# Mutating a nanobody against a Rhizobium WSD1 family O-acyltransferase

The target, a Rhizobium WSD1 family O-acyltransferase or possibly one domain of it: MDEDRFKQNLVKLLQGMILPMPVKPESVERVRAVRDILRRKYKLSRLEASFTAAALFGFLGPYYAIEVCLTSRYDDDLEAPDEQCEPVKVIKRRREQAATLVTLLEISAAEAKEVISRIRPTASNWKPSLRKPKWHGQQTVSVE

The starting nanobody: EVQLVESGGGLVQAGGSLRLSCVASGITLSNRSLAWYRQPPGNERDWVATIMVSLTLYADSVKGRFTVSRDNAKNTLYLQMNSLEPEDTATYYCWDLYKRIWGQGTLVTVSS

Predicted complex (target, then binder):
């Protein structure tokens, strides 16, 4: 995606206020893993991938999700990881994360839901990956 | 305690200029993404502009007329509004994208 088109999509995101509520990422490594998966899959520049990854955590700025991990000054305004939230809140969060991907990357809602369900950006006990779980049952959580 | 306080609103004729200020307390504005939104009377809140570390974005309706800047020494975000039009009439809000905190707003009225 070219830089001007991505900037236009950032404008759409801002106008619609589509972002999920800010979540403290489990680690810098998780933020980087999410960024790198998106960069490779959608052939994004490093900056575009950083913006998109941070937005999935509810931050608008390429380095804010990492900055949140690197300082102990984060306060009571950040939401907890998926595993510490009511299921209804996680469903809403993942829906907003999918809408963020649709807006920034111009992908279908179905693809965005699938990507979010596999990556689970705001989880704390799940390694981000696009690979399907090993076959032996349904392990994926539906995005509504 | 984090607070954002907008000021500088008022009545101005079309074609005129105003500078809005947003003074922050409880946070340092340097390196933060901050935005201006506005709410016209009886309408939804609209995005106006966002300033980031290395990028500033503007709504098409204000591009070329409005400029966002910050003064780190005064911990203040500014919105310079030139060539004002009646359609710019709104309550203007400062927004911290990090803490998701709104200010109280400052009313701008542009008369024809």
């Amino acid at each position: 995606m070219d830089e001007d088109r991505f900037k236009q999509n950032l404008v759409k995101l801002l106008q619609g206020m589509i972002l999920p509520m800010p979540v403290k990422p489990e680690s810098v490594e998780r933020v980087r893993a999410v960024r790198d998966i998106l960069r490779r899959k959608y052939k994004l520049s490093r900056l575009e991938a950083s913006f998109t990854a941070a937005a999935l955590f509810g931050f608008l700025g390429p380095y804010y999700a990492i900055e949140v991990c690197l300082t102990s000054r984060y306060d009571d305004d950040l939401e907890a990881p998926d595993e510490q939230c009511e299921p209804v809140k996680v469903i809403k969060r993942r829906r907003e994360q999918a809408a963020t991907l649709v807006t920034l990357l111009e992908i279908s809602a179905a693809e965005a839901k699938e990507v979010i369900s596999r990556i689970r950006p705001t989880a704390s006990n799940w390694k981000p990956s696009l690979r399907k779980p090993k076959w032996h049952g349904q392990q994926t959580v539906s995005v509504e | 305690e984090v607070q954002l306080v907008e000021s500088g609103g008022g009545l101005v004729q079309a074609g005129g200029s105003l500078r809005l200020s947003c003074v922050a307390s409880g946070i340092t504005l340097s390196n933060r993404s901050l935005a201006w939104y506005r709410q016209p009377p009886g309408n939804e809140r609209d995005w106006v502009a966002t300033i980031m570390v290395s990028l500033t974005l503007y709504a098409d309706s204000v591009k070329g007329r409005f400029t966002v800047s910050r003064d780190n020494a005064k911990n203040t975000l500014y919105l310079q509004m030139n060539s004002l039009e009646p359609e710019d009439t709104a309550t203007y809000y400062c927004w911290d994208l990090y803490k998701r905190i709104w200010g109280q707003g400052t009313l701008v009225t542009v008369s024809s």

The site combined helical target residues, including L10, L14, F51, Y64, Y74 and D77, with loops spanning M17 to P22 and G58 to P62. It offered hydrophobic side chains and exposed backbone to the nanobody's complementarity-determining regions (CDRs) and framework.

All structures and binding effects here were computed, not measured. Numbering is sequential along each chain, without an antibody scheme. Mutations always refer to the binder, and each design was built on and compared with the incumbent, the highest-ranked sequence up to then.

## 1. R100P

R100P made predicted affinity fall sharply. In CDR3, R100 had lain against target L19 and P22 and hydrogen-bonded to the backbone of P20 and G58. With proline, no reliable complex emerged. Proline cannot donate hydrogen bonds and constrains the backbone, either of which could explain the loss.

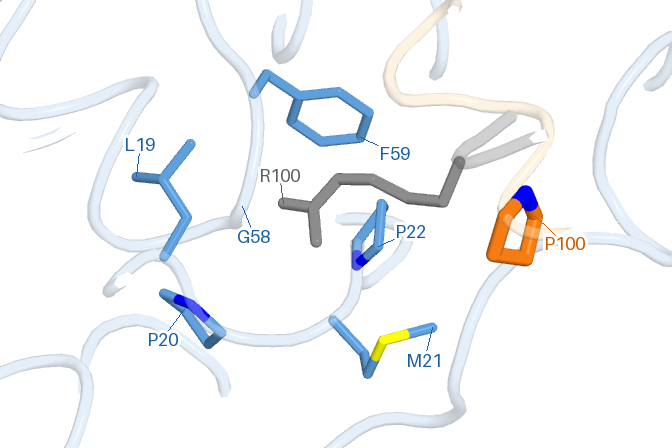
R100P near target L19, P20, P22 and G58, with the old side chain gray, the new one orange and target residues blue. Throughout, dashed lines are the polar contacts of just the one model drawn; the text goes by what most predictions agree on, which may be fewer bonds.

## 2. S33Y + I101F

S33Y + I101F ranked lower. In CDR1, S33 had hydrogen-bonded to the backbone of target L60. Tyrosine traded that bond for contact with L60, G61, P62 and Y64, while keeping a backbone hydrogen bond to Y64. CDR3 position 101 made no lasting target contact before or after. The lost bond may have mattered, but the pair could not be separated.

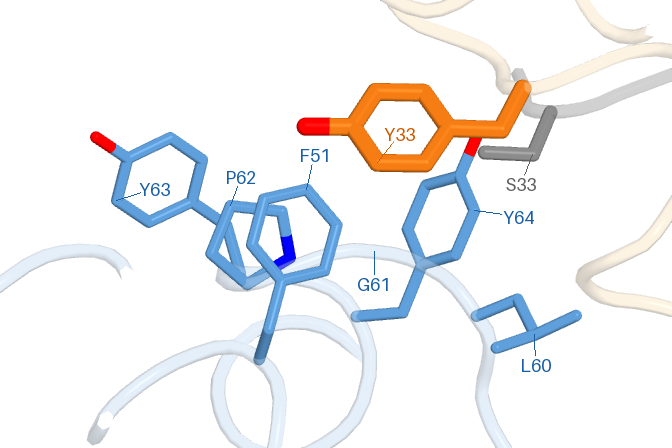
S33Y beside target L60, G61, P62 and Y64.

## 3. N31G

N31G left predicted affinity essentially unchanged, and the incumbent stayed. The CDR1 backbone hydrogen bond from N31 to target Y64 gave way to a glancing contact, and binder M52 lost touch with target F51. Neither interaction appeared essential.

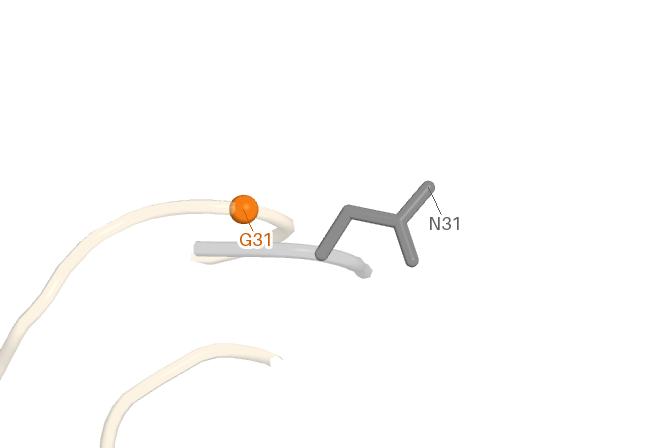
N31G, with no target residue close enough to be drawn.

## 4. L55I + L57G

L55I + L57G was predicted to bind far more weakly. These CDR2 leucines had rested against target K7 and L10, respectively, and the mutant could not be placed with confidence. Removing the side chain at 57 plausibly cost hydrophobic cover, although the altered branching at 55 could have contributed.

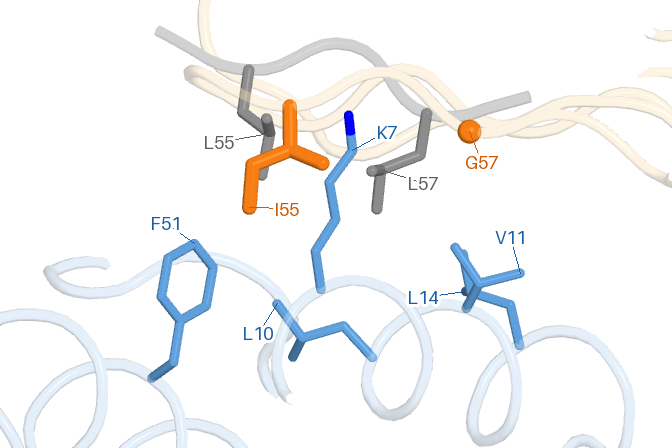
L55I + L57G near target K7, L10, L14 and F51.

## 5. T28A + Y98Q

For T28A + Y98Q, predicted affinity held about level, so neither mutation was kept. CDR1 position 28 had no persistent target contact in either form. In CDR3, Y98 had nestled among target F59, Y64 and Y74; glutamine instead touched P22 and D77 and hydrogen-bonded to Y64. This aromatic patch apparently did not require an aromatic partner.

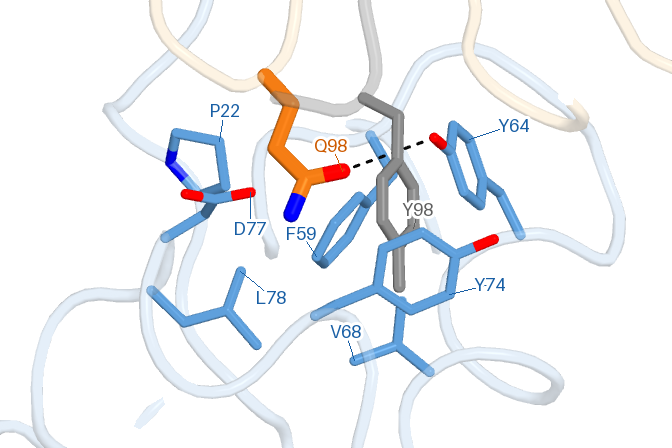
Y98Q among target P22, F59, Y64, Y74 and D77.

## 6. I101Y

I101Y was expected to reduce affinity. Neither side chain engaged the target steadily, so the contacts offered no explanation. An aromatic at 101 might disturb CDR3 itself, which also meant that S33Y could not take sole blame in design 2.

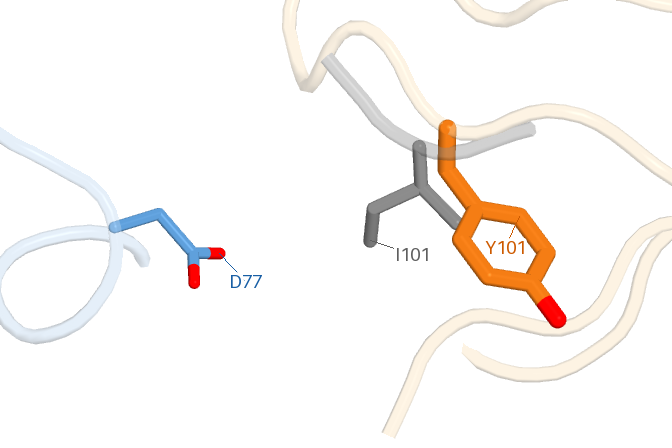
I101Y near target D77.

## 7. L57F

With L57F, predicted affinity fell. Leucine had contacted target L10, whereas phenylalanine also reached K7 and F51. The broader contact brought no benefit, perhaps because the rigid ring fitted this helical surface less comfortably than leucine.

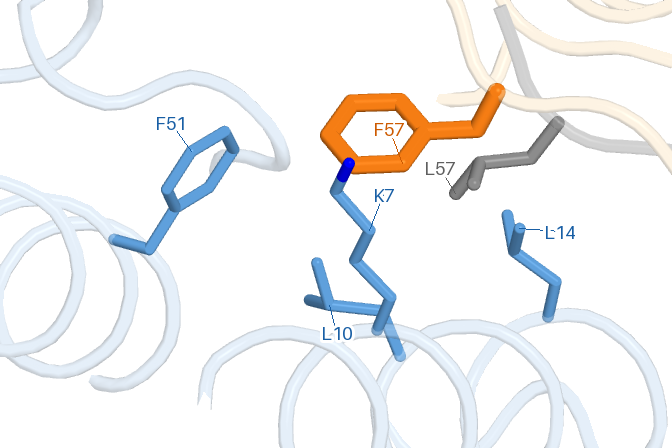
L57F beside target K7, L10 and F51.

## 8. L97I + R100S

L97I + R100S ranked far lower. CDR3 residue L97 had leaned on target L60, while R100 bridged the two target loops. The mutant gave no dependable binding pose. Serine is probably too short to replace that bridge, consistent with design 1, but L97I was not tested alone.

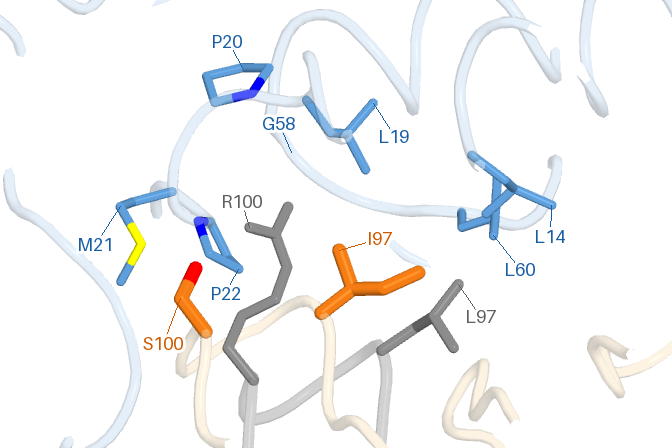
L97I + R100S near target L19, P20, P22, G58 and L60.

## 9. K99G

K99G was predicted to bind more weakly. K99 in CDR3 had only grazed target D77, and glycine made no sustained contact. Elsewhere, binder L57 gained contact with target V11 and binder M52 lost target L60. Losing a positive charge near D77, or loosening the loop, could account for the decline.

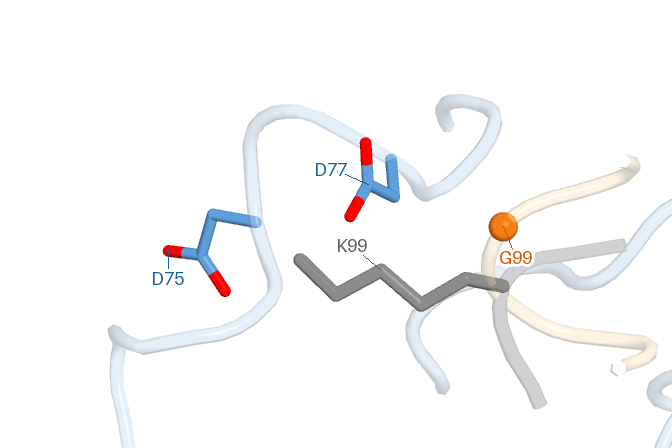
K99G near target D75 and D77.

## 10. S33N + Y98L

S33N + Y98L raised predicted affinity and became the incumbent. N33 preserved the hydrogen bond to the target L60 backbone, though the backbone bond to Y64 disappeared. L98 retained target F59 and Y74 and exchanged Y64 for P22 and D77. Framework W47 gained a backbone hydrogen bond to target Q15, while binder M52 lost target F51. A small donor at 33 and an aliphatic group at 98 seemed to suit the site, though their shares were unresolved.

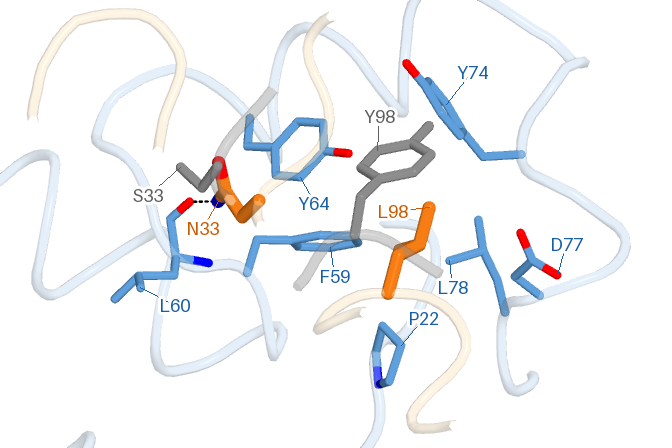
S33N + Y98L among target P22, F59, L60, Y64, Y74 and D77.

## 11. L98I

L98I was expected to enhance affinity and was carried forward. Isoleucine gave up leucine's contacts with target P22 and D77 and settled against F59, Y64 and Y74. Binder N33 regained the backbone bond to Y64, binder R32 met Y74, and binder M52 returned to target F51. Because the two residues are isomers, shape was the likely advantage: branching close to the backbone may have seated the loop better against the aromatic patch.

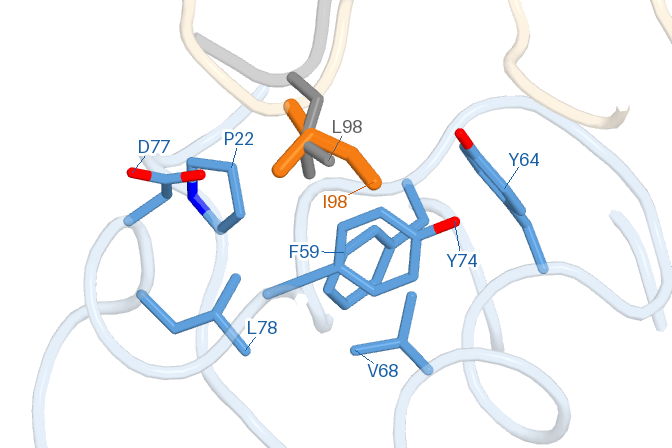
L98I among target P22, F59, Y64, Y74 and D77.

## 12. K99Y + R100H

Predicted affinity dropped steeply with K99Y + R100H. In the incumbent, K99 formed a salt bridge with target D77, and R100 touched M21 while bonding to the P20 and G58 backbone. No credible complex was obtained for the mutant. Tyrosine lacks lysine's charge and histidine lacks arginine's reach, so either could have been responsible.

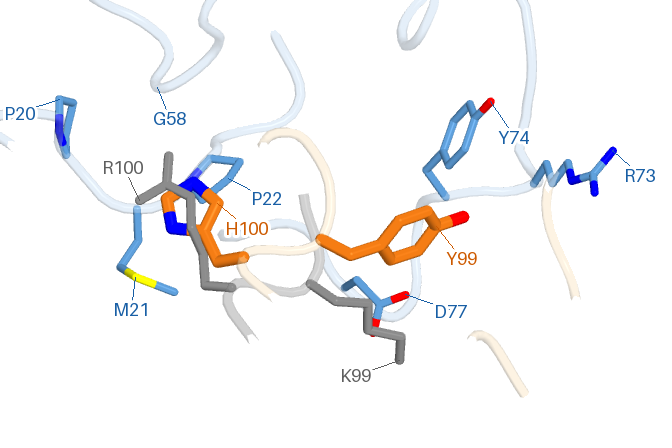
K99Y + R100H near target P20, M21, G58 and D77.

## 13. M52F + I98E

M52F + I98E was expected to reduce affinity greatly. M52 in CDR2 had contacted target F51, and I98 had occupied the aromatic patch; the mutant's placement was too uncertain to interpret. Since neutral glutamine had been tolerated at 98, a negative charge among aromatics and near target D77 was a plausible problem. Crowding by F52 remained another.

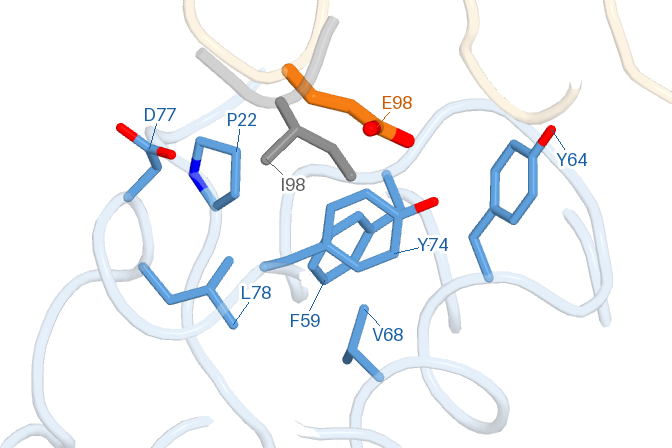
I98E near target F59, Y64, Y74 and D77.

## 14. R32Y + N33M

R32Y + N33M ranked much lower. In CDR1, Y32 kept arginine's contact with target Y74 but removed a positive charge. M33 touched target F59, L60 and Y64 but lost the hydrogen bonds to L60 and Y64. Binder V53 picked up Y64, while I98 lost it and R100 lost its bond to target G58. The added nonpolar contact apparently could not compensate for a disrupted polar network, though neither mutation was isolated.

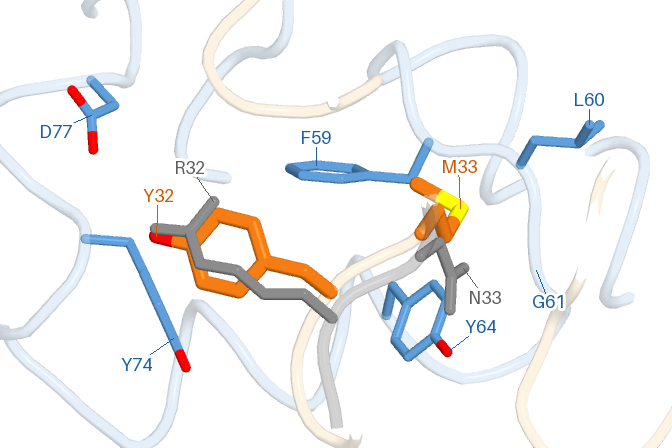
R32Y + N33M beside target F59, L60, Y64, Y74 and D77.

## 15. T50I + L97N

T50I + L97N was predicted to bind more tightly and replaced the incumbent. In CDR2, T50 had only brushed target L14 and L60, whereas isoleucine fitted against both. L97 had offered nonpolar contact with L60; asparagine hydrogen-bonded to the G58 and L60 backbone and touched F59, L60 and Y64. Binder W95 also gained target L60, and R100 gained target L19. Covering the leucines and satisfying exposed backbone could both have helped.

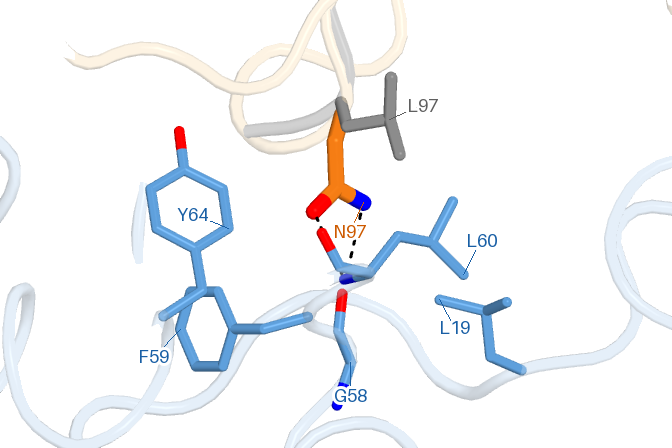
L97N beside target G58, F59, L60 and Y64.

## 16. S30G + L55Y

S30G + L55Y ranked about the same and was not adopted. Glycine removed the faint CDR1 contact of S30 with target R73 and Y74. L55, which by then lay against target F51, became a tyrosine touching target L47 and P62. Both positions seemed tolerant, unless opposing effects canceled.

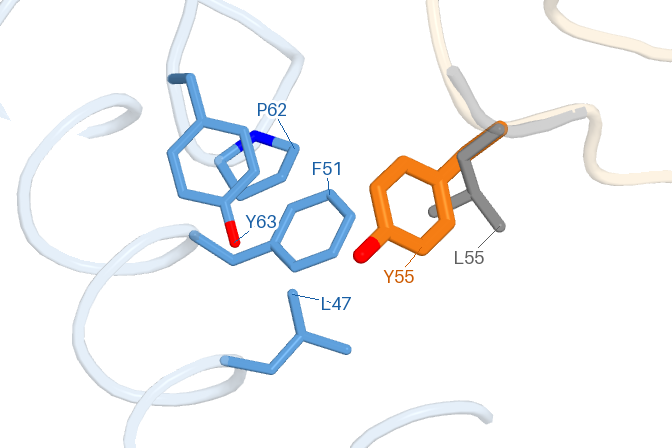
L55Y near target L47, F51 and P62.

## The resulting nanobody

Design 15 was the best overall, carrying S33N + T50I + L97N + Y98I relative to the start. It ranked far higher than the starting nanobody, and its interface was predicted with confidence.

Its sequence: EVQLVESGGGLVQAGGSLRLSCVASGITLSNRNLAWYRQPPGNERDWVAIIMVSLTLYADSVKGRFTVSRDNAKNTLYLQMNSLEPEDTATYYCWDNIKRIWGQGTLVTVSS

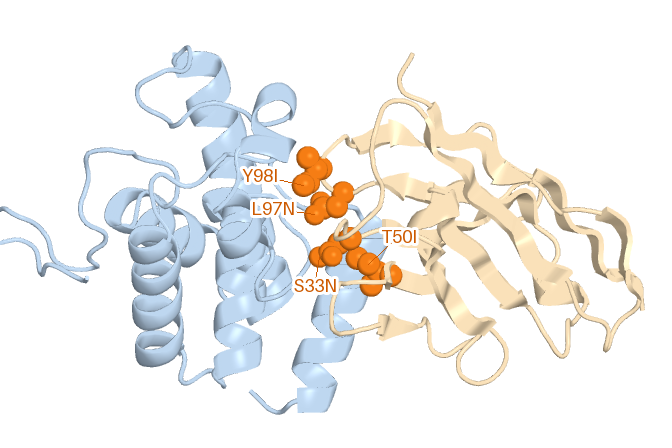
The whole final complex, with the target pale blue, the binder pale orange and side chains that differ from the start as orange spheres.

## What this target wants from a binder

The predictions favored hydrogen bonds to exposed target backbone, surrounded by well-fitted hydrophobic side chains. Binder R100 linked target P20 and G58, and every design replacing it ranked far lower. Asparagines at binder 33 and 97 supplied compact polar partners for the G58 to L60 stretch.

Isoleucine was the preferred residue at binder 98, against target F59, Y64 and Y74. I50 covered target L14 and L60, although its benefit was seen only together with N97. Positive K99 and R32 formed salt bridges with target D77. Framework Y37, W47 and W102, never varied, covered the surface around target V11, L14 and M17.

The predictions argued against shortening R100, removing K99, or putting phenylalanine at 57 or an aromatic at 101. Paired mutations also cast doubt on bulky residues at 33, glycine at 57 and an acid at 98. Matching shape and hydrogen bonding appeared to matter more than touching additional target residues.